Engineer: The target is a sigma24-like specialized sigma subunit of DNA-directed RNA polymerase from Actinomycetes.

Target sequence: MRDEAGFTDFVHDRSTALLRTAVLLVGGDRGHAEDLLQGVLERMYVRWARIEGPPEAYARRALAHAAVNRWRSRRRRPPEQPLRDPDPGGAAPGDGAATVDLRDALVRALLTLPPRQRAVLVLRYLDDLPEDEVARALGCSVGTVKSQASRGLSRLRDRSAHLEISTGGTR

Starting minibinder: MKEKIFEEKAKEIEKLPPEERKEALKVFEEIHGPDEAFLLRLLVRDKGKELYEILKEIYEKEKKQ

A model of the two together, with the target as the first chain:
């Protein structure tokens, strides 16, 4: 039995993680990401009793599909606001600061990727969606999903290598 | 939470069966917040580890500032 309490529990448990996916998919604009997630959750609410399989996987596929439609509708215009530090204080409470800084740095590095490469890495490795579902959501082949993932990882490795050279050279 | 303790937690969770792993990640998220759970999910998956290590190297080099 799928009821309103079950949907409320799902939203309470998963909405923050889903919002992070949405932010990465739209290129960092929190307002667009919140709109994207709200639309997905509203559609899930209407269909709650009829959703087959795990609702979190359904939500992540719906986010991916909605992000692609949003990009296509905006004529592939990238978000104009890069991710700004949403934590204006800079320092996290207590000793959690190192982990928050690491998370922020990971997000910033992912945002440097071309949008399709970023989406593939996010959906495949952060959200653990199967390759065929990512391909369907992004409107490309599984081969394209694999090649975009490989290119994204390679681009990040190149960035890391250049930081090491620059660090050693400039101090 | 220190990175060393965090990585040790990831190894412990990775050894669990997949269904127990999902529950352990949910409990961890409730205690430590979604930001640390986000990182932990990368570490407990084979392909996620590669991504995590690359991103962590970038973080450590940038932190040098």
């Amino acid at each position: 039995m799928r009821d309103e309490a079950g949907f409320t529990d799902f939203v309470h448990d998963r909405s923050t993680a889903l919002l992070r996916t949405a932010v990465l998919l739209v290129g960092g604009d929190r307002g667009h990401a919140e709109d994207l997630l709200q639309g997905v959750l509203e559609r899930m609410y209407v269909r709650w009793a009829r959703i087959e399989g795990p609702p979190e996987a359904y939500a992540r596929r719906a986010l991916a599909h909605a992000a692609v439609n949003r990009w296509r509708s905006r004529r592939r215009r990238p978000p104009e606001q890069p991710l700004r530090d949403p934590d204006p204080g800079g320092a996290a409470p207590g000793d959690g600061a190192a982990t928050v800084d690491l998370r922020d740095a990971l997000v910033r590095a992912l945002l440097t990727l071309p949008p399709r490469q970023r989406a593939v890495l996010v959906l495949r490795y952060l959200d653990d969606l199967p390759e065929d579902e990512v391909a369907r959501a992004l409107g490309c082949s599984v081969g394209t999903v694999k090649s975009q993932a490989s290119r994204g990882l390679s681009r990040l490795r190149d960035r890391s290598a250049h930081l090491e050279i620059s660090t050693g050279g400039t101090r | 939470m220190k990175e060393k303790i965090f990585e040790e937690k990831a190894k412990e969770i990775e050894k669990l069966p997949p269904e127990e792993r999902k529950e352990a990640l949910k409990v961890f998220e409730e205690i430590h917040g979604p930001d640390e759970a986000f990182l932990l999910r990368l570490l407990v998956r084979d392909k996620g580890k590669e991504l995590y290590e690359i991103l962590k190297e970038i973080y450590e080099k940038e932190k040098k500032q």

Analyst: All structures and binding outcomes here come from computation rather than measurement.

Engineer: The first mutant has arginine in place of Lys47, which lies in binder helix 4 against the target's Tyr125. What happens?

Analyst: It is predicted to be neutral, so the starting design remains the parent, the design we build on. Arginine keeps the charge and the Tyr125 contact, and sits near the target's Arg124.

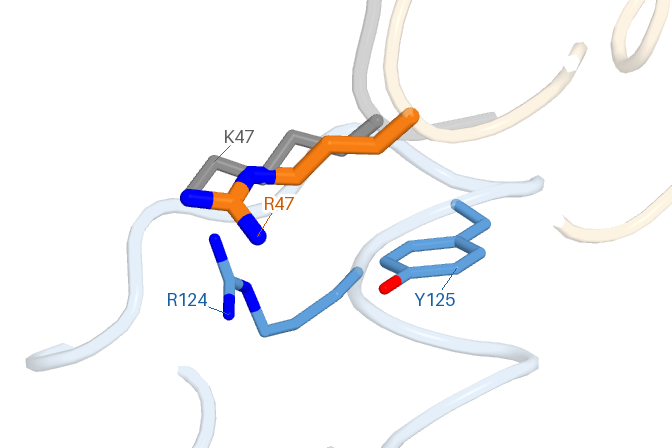
Arginine in place of Lys47 near Arg124 and Tyr125, with the old side chain gray, the new one orange and target residues blue. Here and below, any dashes link polar atoms that lie close in one sampled model; a bond that most other predictions lack is treated as absent in the text.

Engineer: What about arginine in place of Glu36, which touches the target's Thr99, with lysine in place of Glu50, which pairs with its Arg157?

Analyst: That is predicted to impair binding. No reliable bound arrangement emerges, so repulsion from the target's arginines is only a possible explanation.

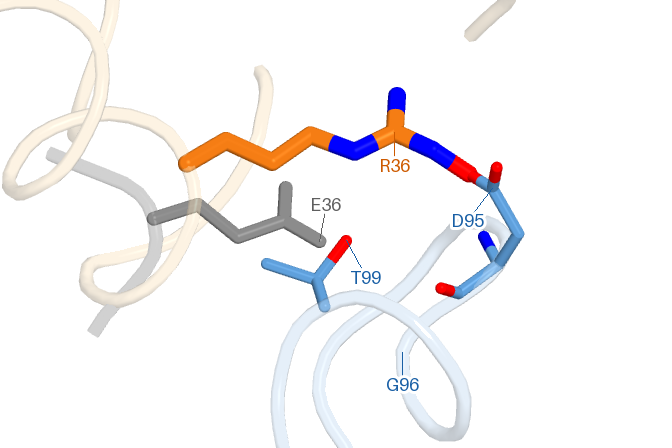
Arginine in place of Glu36, near target Asp95, Gly96 and Thr99.

Engineer: And asparagine in place of Arg45, a loop residue forming a salt bridge with the target's Asp128?

Analyst: This scores above the parent and replaces it. Asn45 only grazes Asp128 and the salt bridge is gone, so the contacts don't explain the gain.

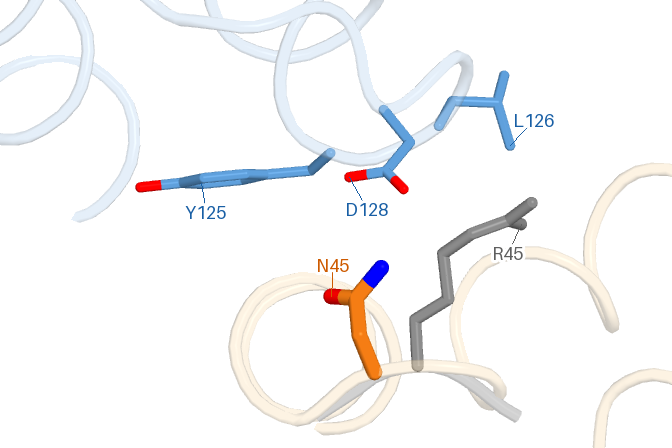
Asparagine in place of Arg45, near target Tyr125, Leu126 and Asp128.

Engineer: Suppose arginine returns in place of Asn45, with aspartate in place of Tyr59, which rests on the target's Leu102 and Ala105?

Analyst: The mutant is expected to be a much weaker binder. Arg45 regains its salt bridge, while Asp59 meets the same nonpolar residues. Putting a charge there is probably costly, but undoing the previous gain may contribute too.

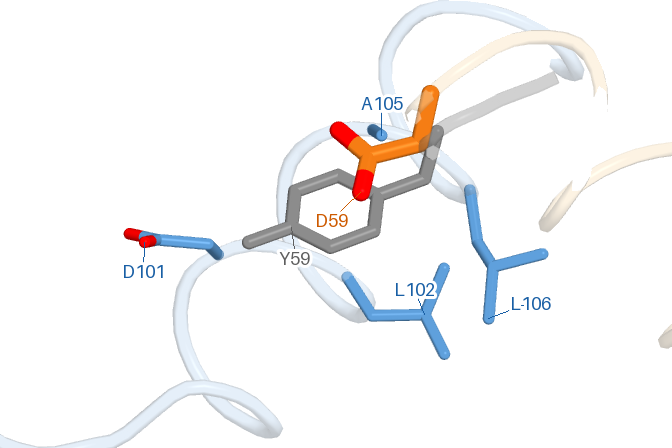
Aspartate in place of Tyr59, near target Leu102 and Ala105.

Engineer: Next is isoleucine in place of Leu39, which contacts the target's Arg103 and Leu106, and proline in place of Gly48, which brushes its Tyr125.

Analyst: This scores far below the parent, with no dependable model of the complex. Proline may disturb helix 4, and isoleucine's branching near the backbone may fit helix 3 poorly.

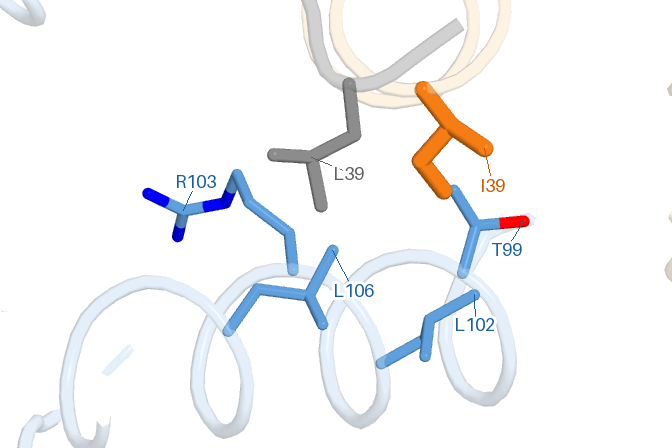
Isoleucine in place of Leu39, near target Arg103 and Leu106.

Engineer: How about glutamate in place of Pro34, in helix 3, lightly touching the target's Asp13, Thr16 and Ala17?

Analyst: Predicted binding is essentially unchanged, and the parent stays. Glu34 lies against Thr16 and Ala17 and pairs with the target's Arg20, perhaps only repaying the cost of shedding water.

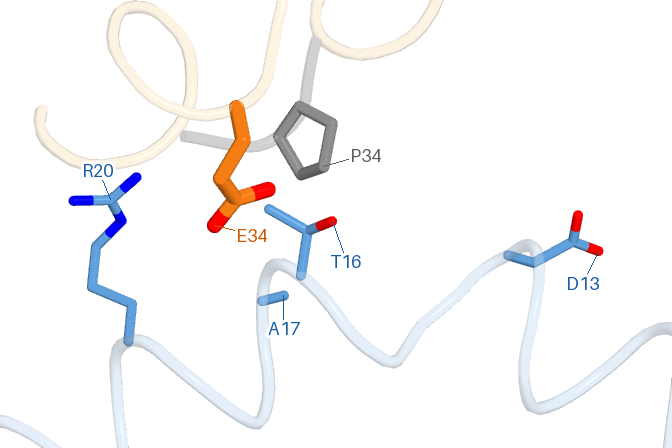
Glutamate in place of Pro34, near target Thr16, Ala17 and Arg20.

Engineer: Now take lysine in place of Glu3, which grazes the target's Ala98, and phenylalanine in place of Leu55, which meets its Leu106, Leu110 and Leu156.

Analyst: Together they are predicted to be deleterious. Lys3 has no lasting contact, and Phe55 keeps only Leu106. The ring may fit badly among those leucines, though its effect isn't isolated.

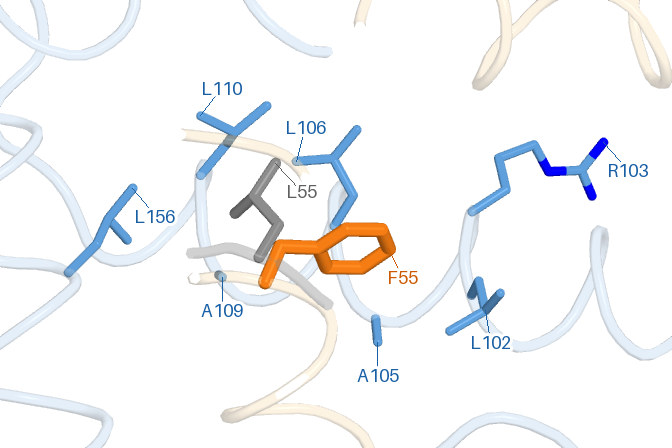
Phenylalanine in place of Leu55, near target Leu106, Leu110 and Leu156.

Engineer: What of methionine in place of Phe38, with alanine in place of both Leu40 and Leu55? Phe38 contacts the target's Arg20, Leu24 and Leu126, Leu40 has no stable partner there, and Leu55 faces that leucine cluster.

Analyst: The combination is predicted to improve binding and becomes the parent. Met38 keeps Arg20 and Leu126 and trades Leu24 for the target's Arg103 and Leu106. Ala55 touches only Leu106, and the binder's Met1 gains backbone hydrogen bonds to target Thr99. Smaller or more flexible side chains may let the helices settle better, but no single mutation can take the credit.

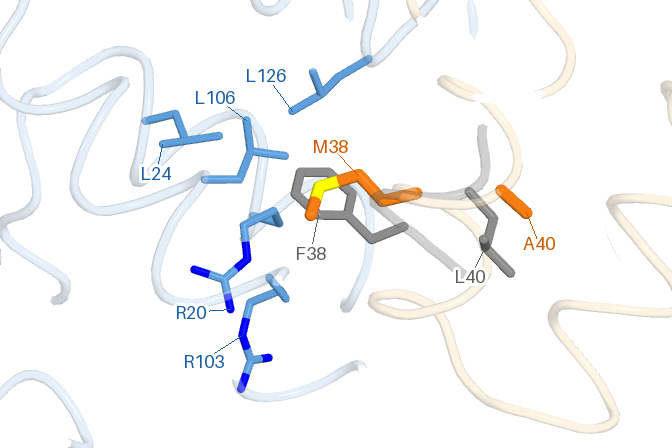
Methionine in place of Phe38 and alanine in place of Leu40, with target Arg20, Leu106 and Leu126.

Engineer: Then comes isoleucine in place of Glu3, with serine in place of Gly48. Glu3, in helix 1, now bonds backbone to backbone with the target's Ala97 and touches its Leu102, while Gly48 skims its Tyr125.

Analyst: This is expected to be a stronger binder, and both mutations carry forward. Ile3 lies against the target's Ala98, Thr99 and Leu102, and Ser48 meets Tyr125 more fully. That largely nonpolar patch plausibly suits isoleucine better than glutamate, although serine may also help.

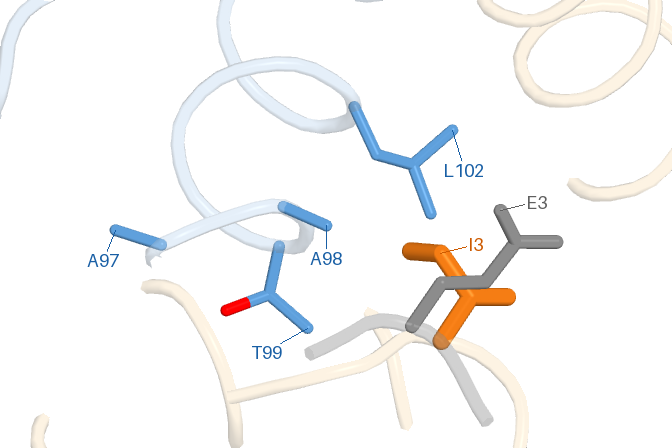
Isoleucine in place of Glu3, near target Ala98, Thr99 and Leu102.

Engineer: And asparagine in place of Glu36, which leans on the target's Thr99 and hydrogen-bonds to it?

Analyst: It scores level with the parent and isn't kept. Asn36 preserves the hydrogen bond, suggesting the negative charge is dispensable.

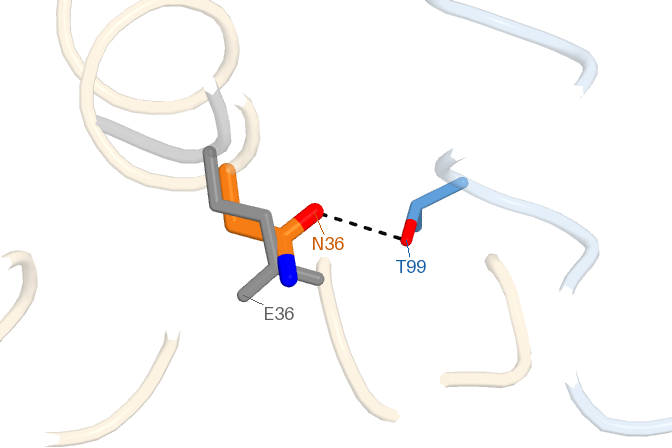
Asparagine in place of Glu36, beside target Thr99.

Engineer: What about valine in place of Phe6, which reaches the same threonine from helix 1?

Analyst: That is predicted to impair binding. Val6 hardly reaches Thr99, and the binder's Met1 loses its backbone pairing there. The larger ring probably helps seat the binder's N-terminal end.

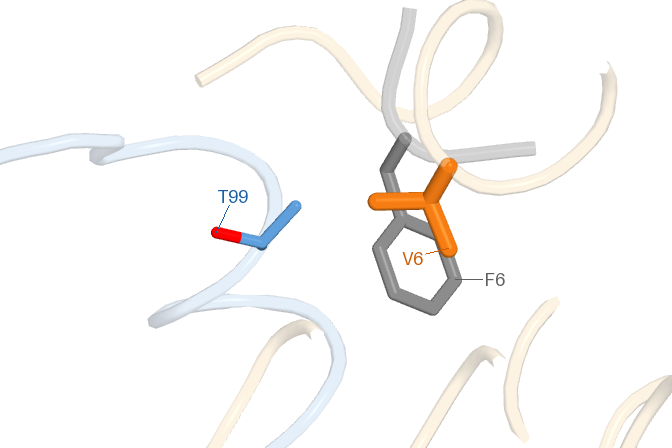
Valine in place of Phe6, beside target Thr99.

Engineer: Consider leucine in place of Met1, whose backbone pairs with the target's Ala98 and Thr99, plus tyrosine in place of Leu39, nestled among its Thr99, Leu102 and Arg103.

Analyst: The pair is predicted to be strongly deleterious. Leu1 makes no steady contact, and Tyr39 keeps only Arg103, hydrogen-bonding to its backbone. The binder's Ile3 also leaves Thr99 and Leu102, so the bulky tyrosine may be prying this region apart, though either mutation could be responsible.

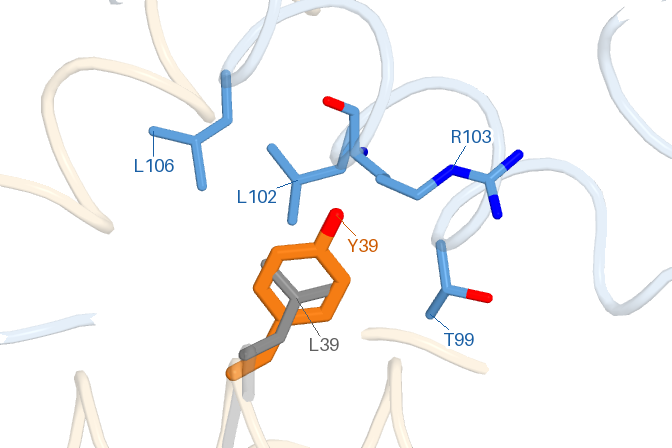
Tyrosine in place of Leu39, near target Thr99, Leu102 and Arg103.

Engineer: What if we have glutamate in place of Asp35, asparagine in place of Glu50 and glutamine in place of Glu62? Asp35 forms salt bridges with the target's Arg20 and Arg103, Glu50 with its Arg157, and Glu62 with its Arg108.

Analyst: The set is predicted to be neutral, leaving the parent in place. Glu35 keeps its bridges, Gln62 hydrogen-bonds to Arg108, and Asn50 loses contact. The charges at 50 and 62 seem to add little.

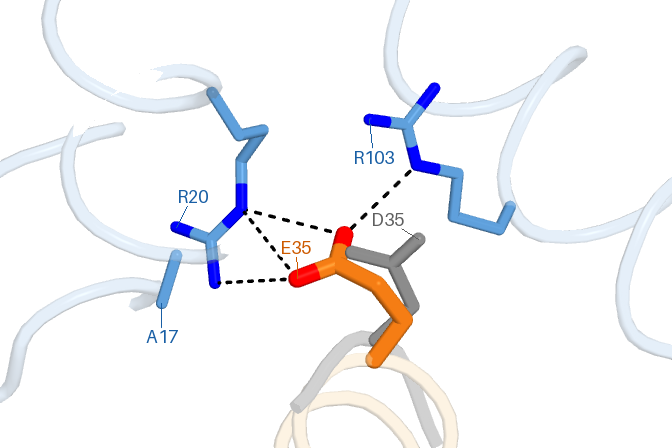
Glutamate in place of Asp35, near target Arg20 and Arg103.

Engineer: And asparagine in place of Asp35, with phenylalanine in place of both Leu39 and Arg41? Asp35 and Leu39 have the partners just described, while Arg41 bonds to the target's Leu126 backbone and touches its Asp128.

Analyst: This scores far below the parent. Asn35 gives up its salt bridges and touches target Thr99, Phe39 adds target Leu106, and Phe41 loses the hydrogen bond. Lost polar pairing or crowding at 39 could outweigh the added contact.

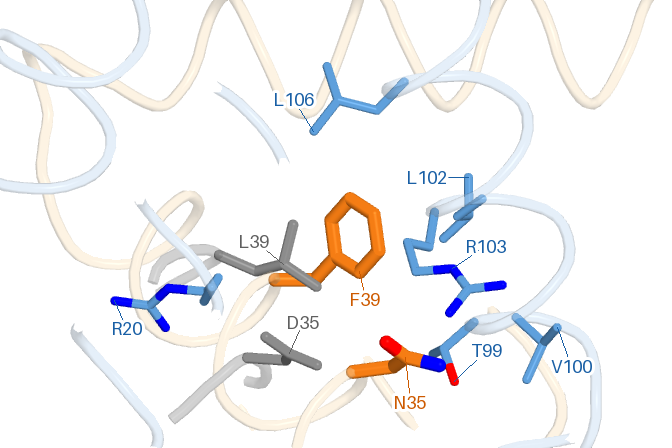
Phenylalanine in place of Leu39 and asparagine in place of Asp35, near target Arg20, Thr99 and Arg103.

Engineer: Another mutant has phenylalanine in place of Met1, histidine in place of Glu57 and tyrosine in place of Ile58. Met1 holds the target's Ala98 and Thr99, Glu57 hydrogen-bonds to its Ser160, and Ile58 contacts its Ser160 and Leu163.

Analyst: Much weaker binding is expected. Phe1 disengages, His57 switches to target Glu164, and Tyr58 adds target Ala109. The binder's Lys61 loses its bond to the Ser160 backbone, so both ends of the binder may be unsettled.

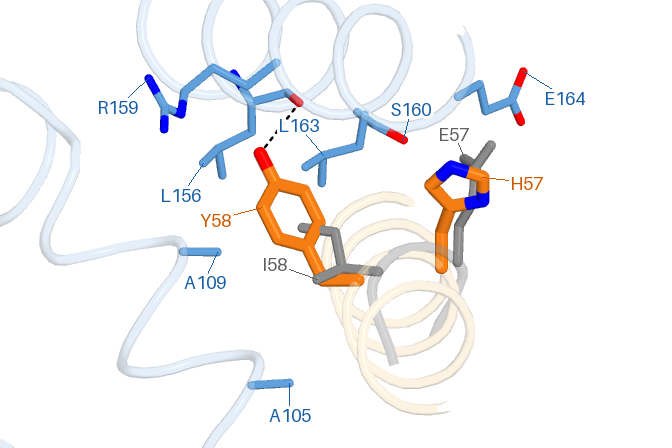
Tyrosine in place of Ile58 and histidine in place of Glu57, near target Ser160, Leu163 and Glu164.

Engineer: How about aspartate in place of Glu36, phenylalanine in place of Leu42 and methionine in place of Glu62? Glu36 bonds to the target's Thr99, Leu42 rests on its Tyr125 and Leu126, and Glu62 pairs with its Arg108.

Analyst: They are predicted to impair binding greatly. Asp36 keeps the hydrogen bond, Phe42 adds target Leu106, and Met62 trades Arg108 for target Leu163. The binder's Met38 loses Leu106 and its Arg41 loses its contacts, suggesting the ring displaces neighbors, though its role isn't isolated.

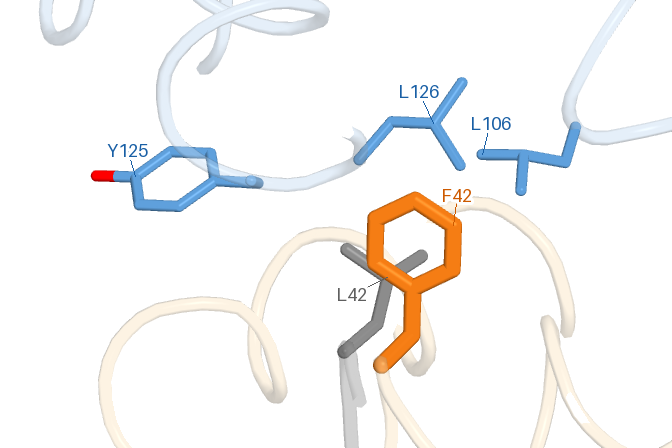
Phenylalanine in place of Leu42, near target Leu106, Tyr125 and Leu126.

Engineer: What about arginine in place of Lys26, in helix 2 without a steady target contact, and glutamate in place of Pro34, now grazing the target's Ala17 and Arg20?

Analyst: The mutant scores about the same as the parent and isn't kept. Arg26 finds no partner, and Glu34 again pairs with Arg20 without a predicted benefit.

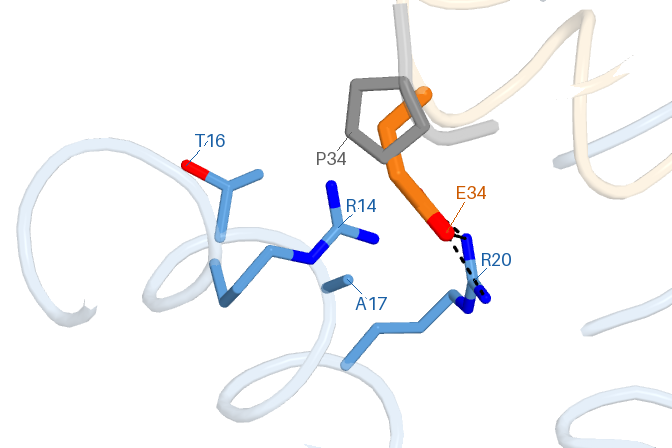
Glutamate in place of Pro34, near target Ala17 and Arg20.

Engineer: Which design comes out best?

Analyst: It carries Ile3, Met38, Ala40, Asn45, Ser48 and Ala55, and is predicted to bind far better than the start: MKIKIFEEKAKEIEKLPPEERKEALKVFEEIHGPDEAMLARLLVNDKSKELYEIAKEIYEKEKKQ

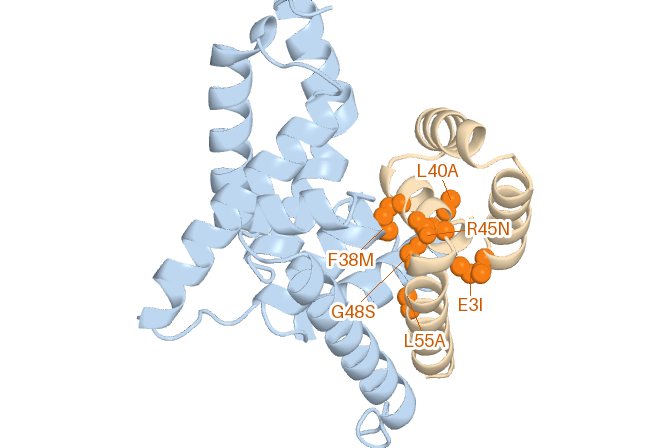
The final complex, with the target pale blue, the binder pale orange and mutated side chains as orange spheres.

Engineer: So what does this target want from a binder?

Analyst: The predictions favor a nonpolar center of modest bulk, with binder Met38, Leu39, Leu42, Leu51 and Ala55 covering target Leu102, Leu106, Tyr125 and Leu126. Beside it, the binder's Met1 backbone, hydrophobic Ile3 and aromatic Phe6 and Tyr59 hold the target stretch from Ala98 to Leu102. They also favor an acid at binder position 35, facing target Arg20 and Arg103, and asparagine over arginine at 45, whereas an extra salt bridge from 34 adds little.

They argue against shrinking Phe6 to valine. With less certainty, because these mutations come in combinations, they also disfavor replacing Met1 or Leu39, aromatic rings at binder positions 42, 55 and 58, proline at 48, aspartate at 59, and positive charges at 36 and 50.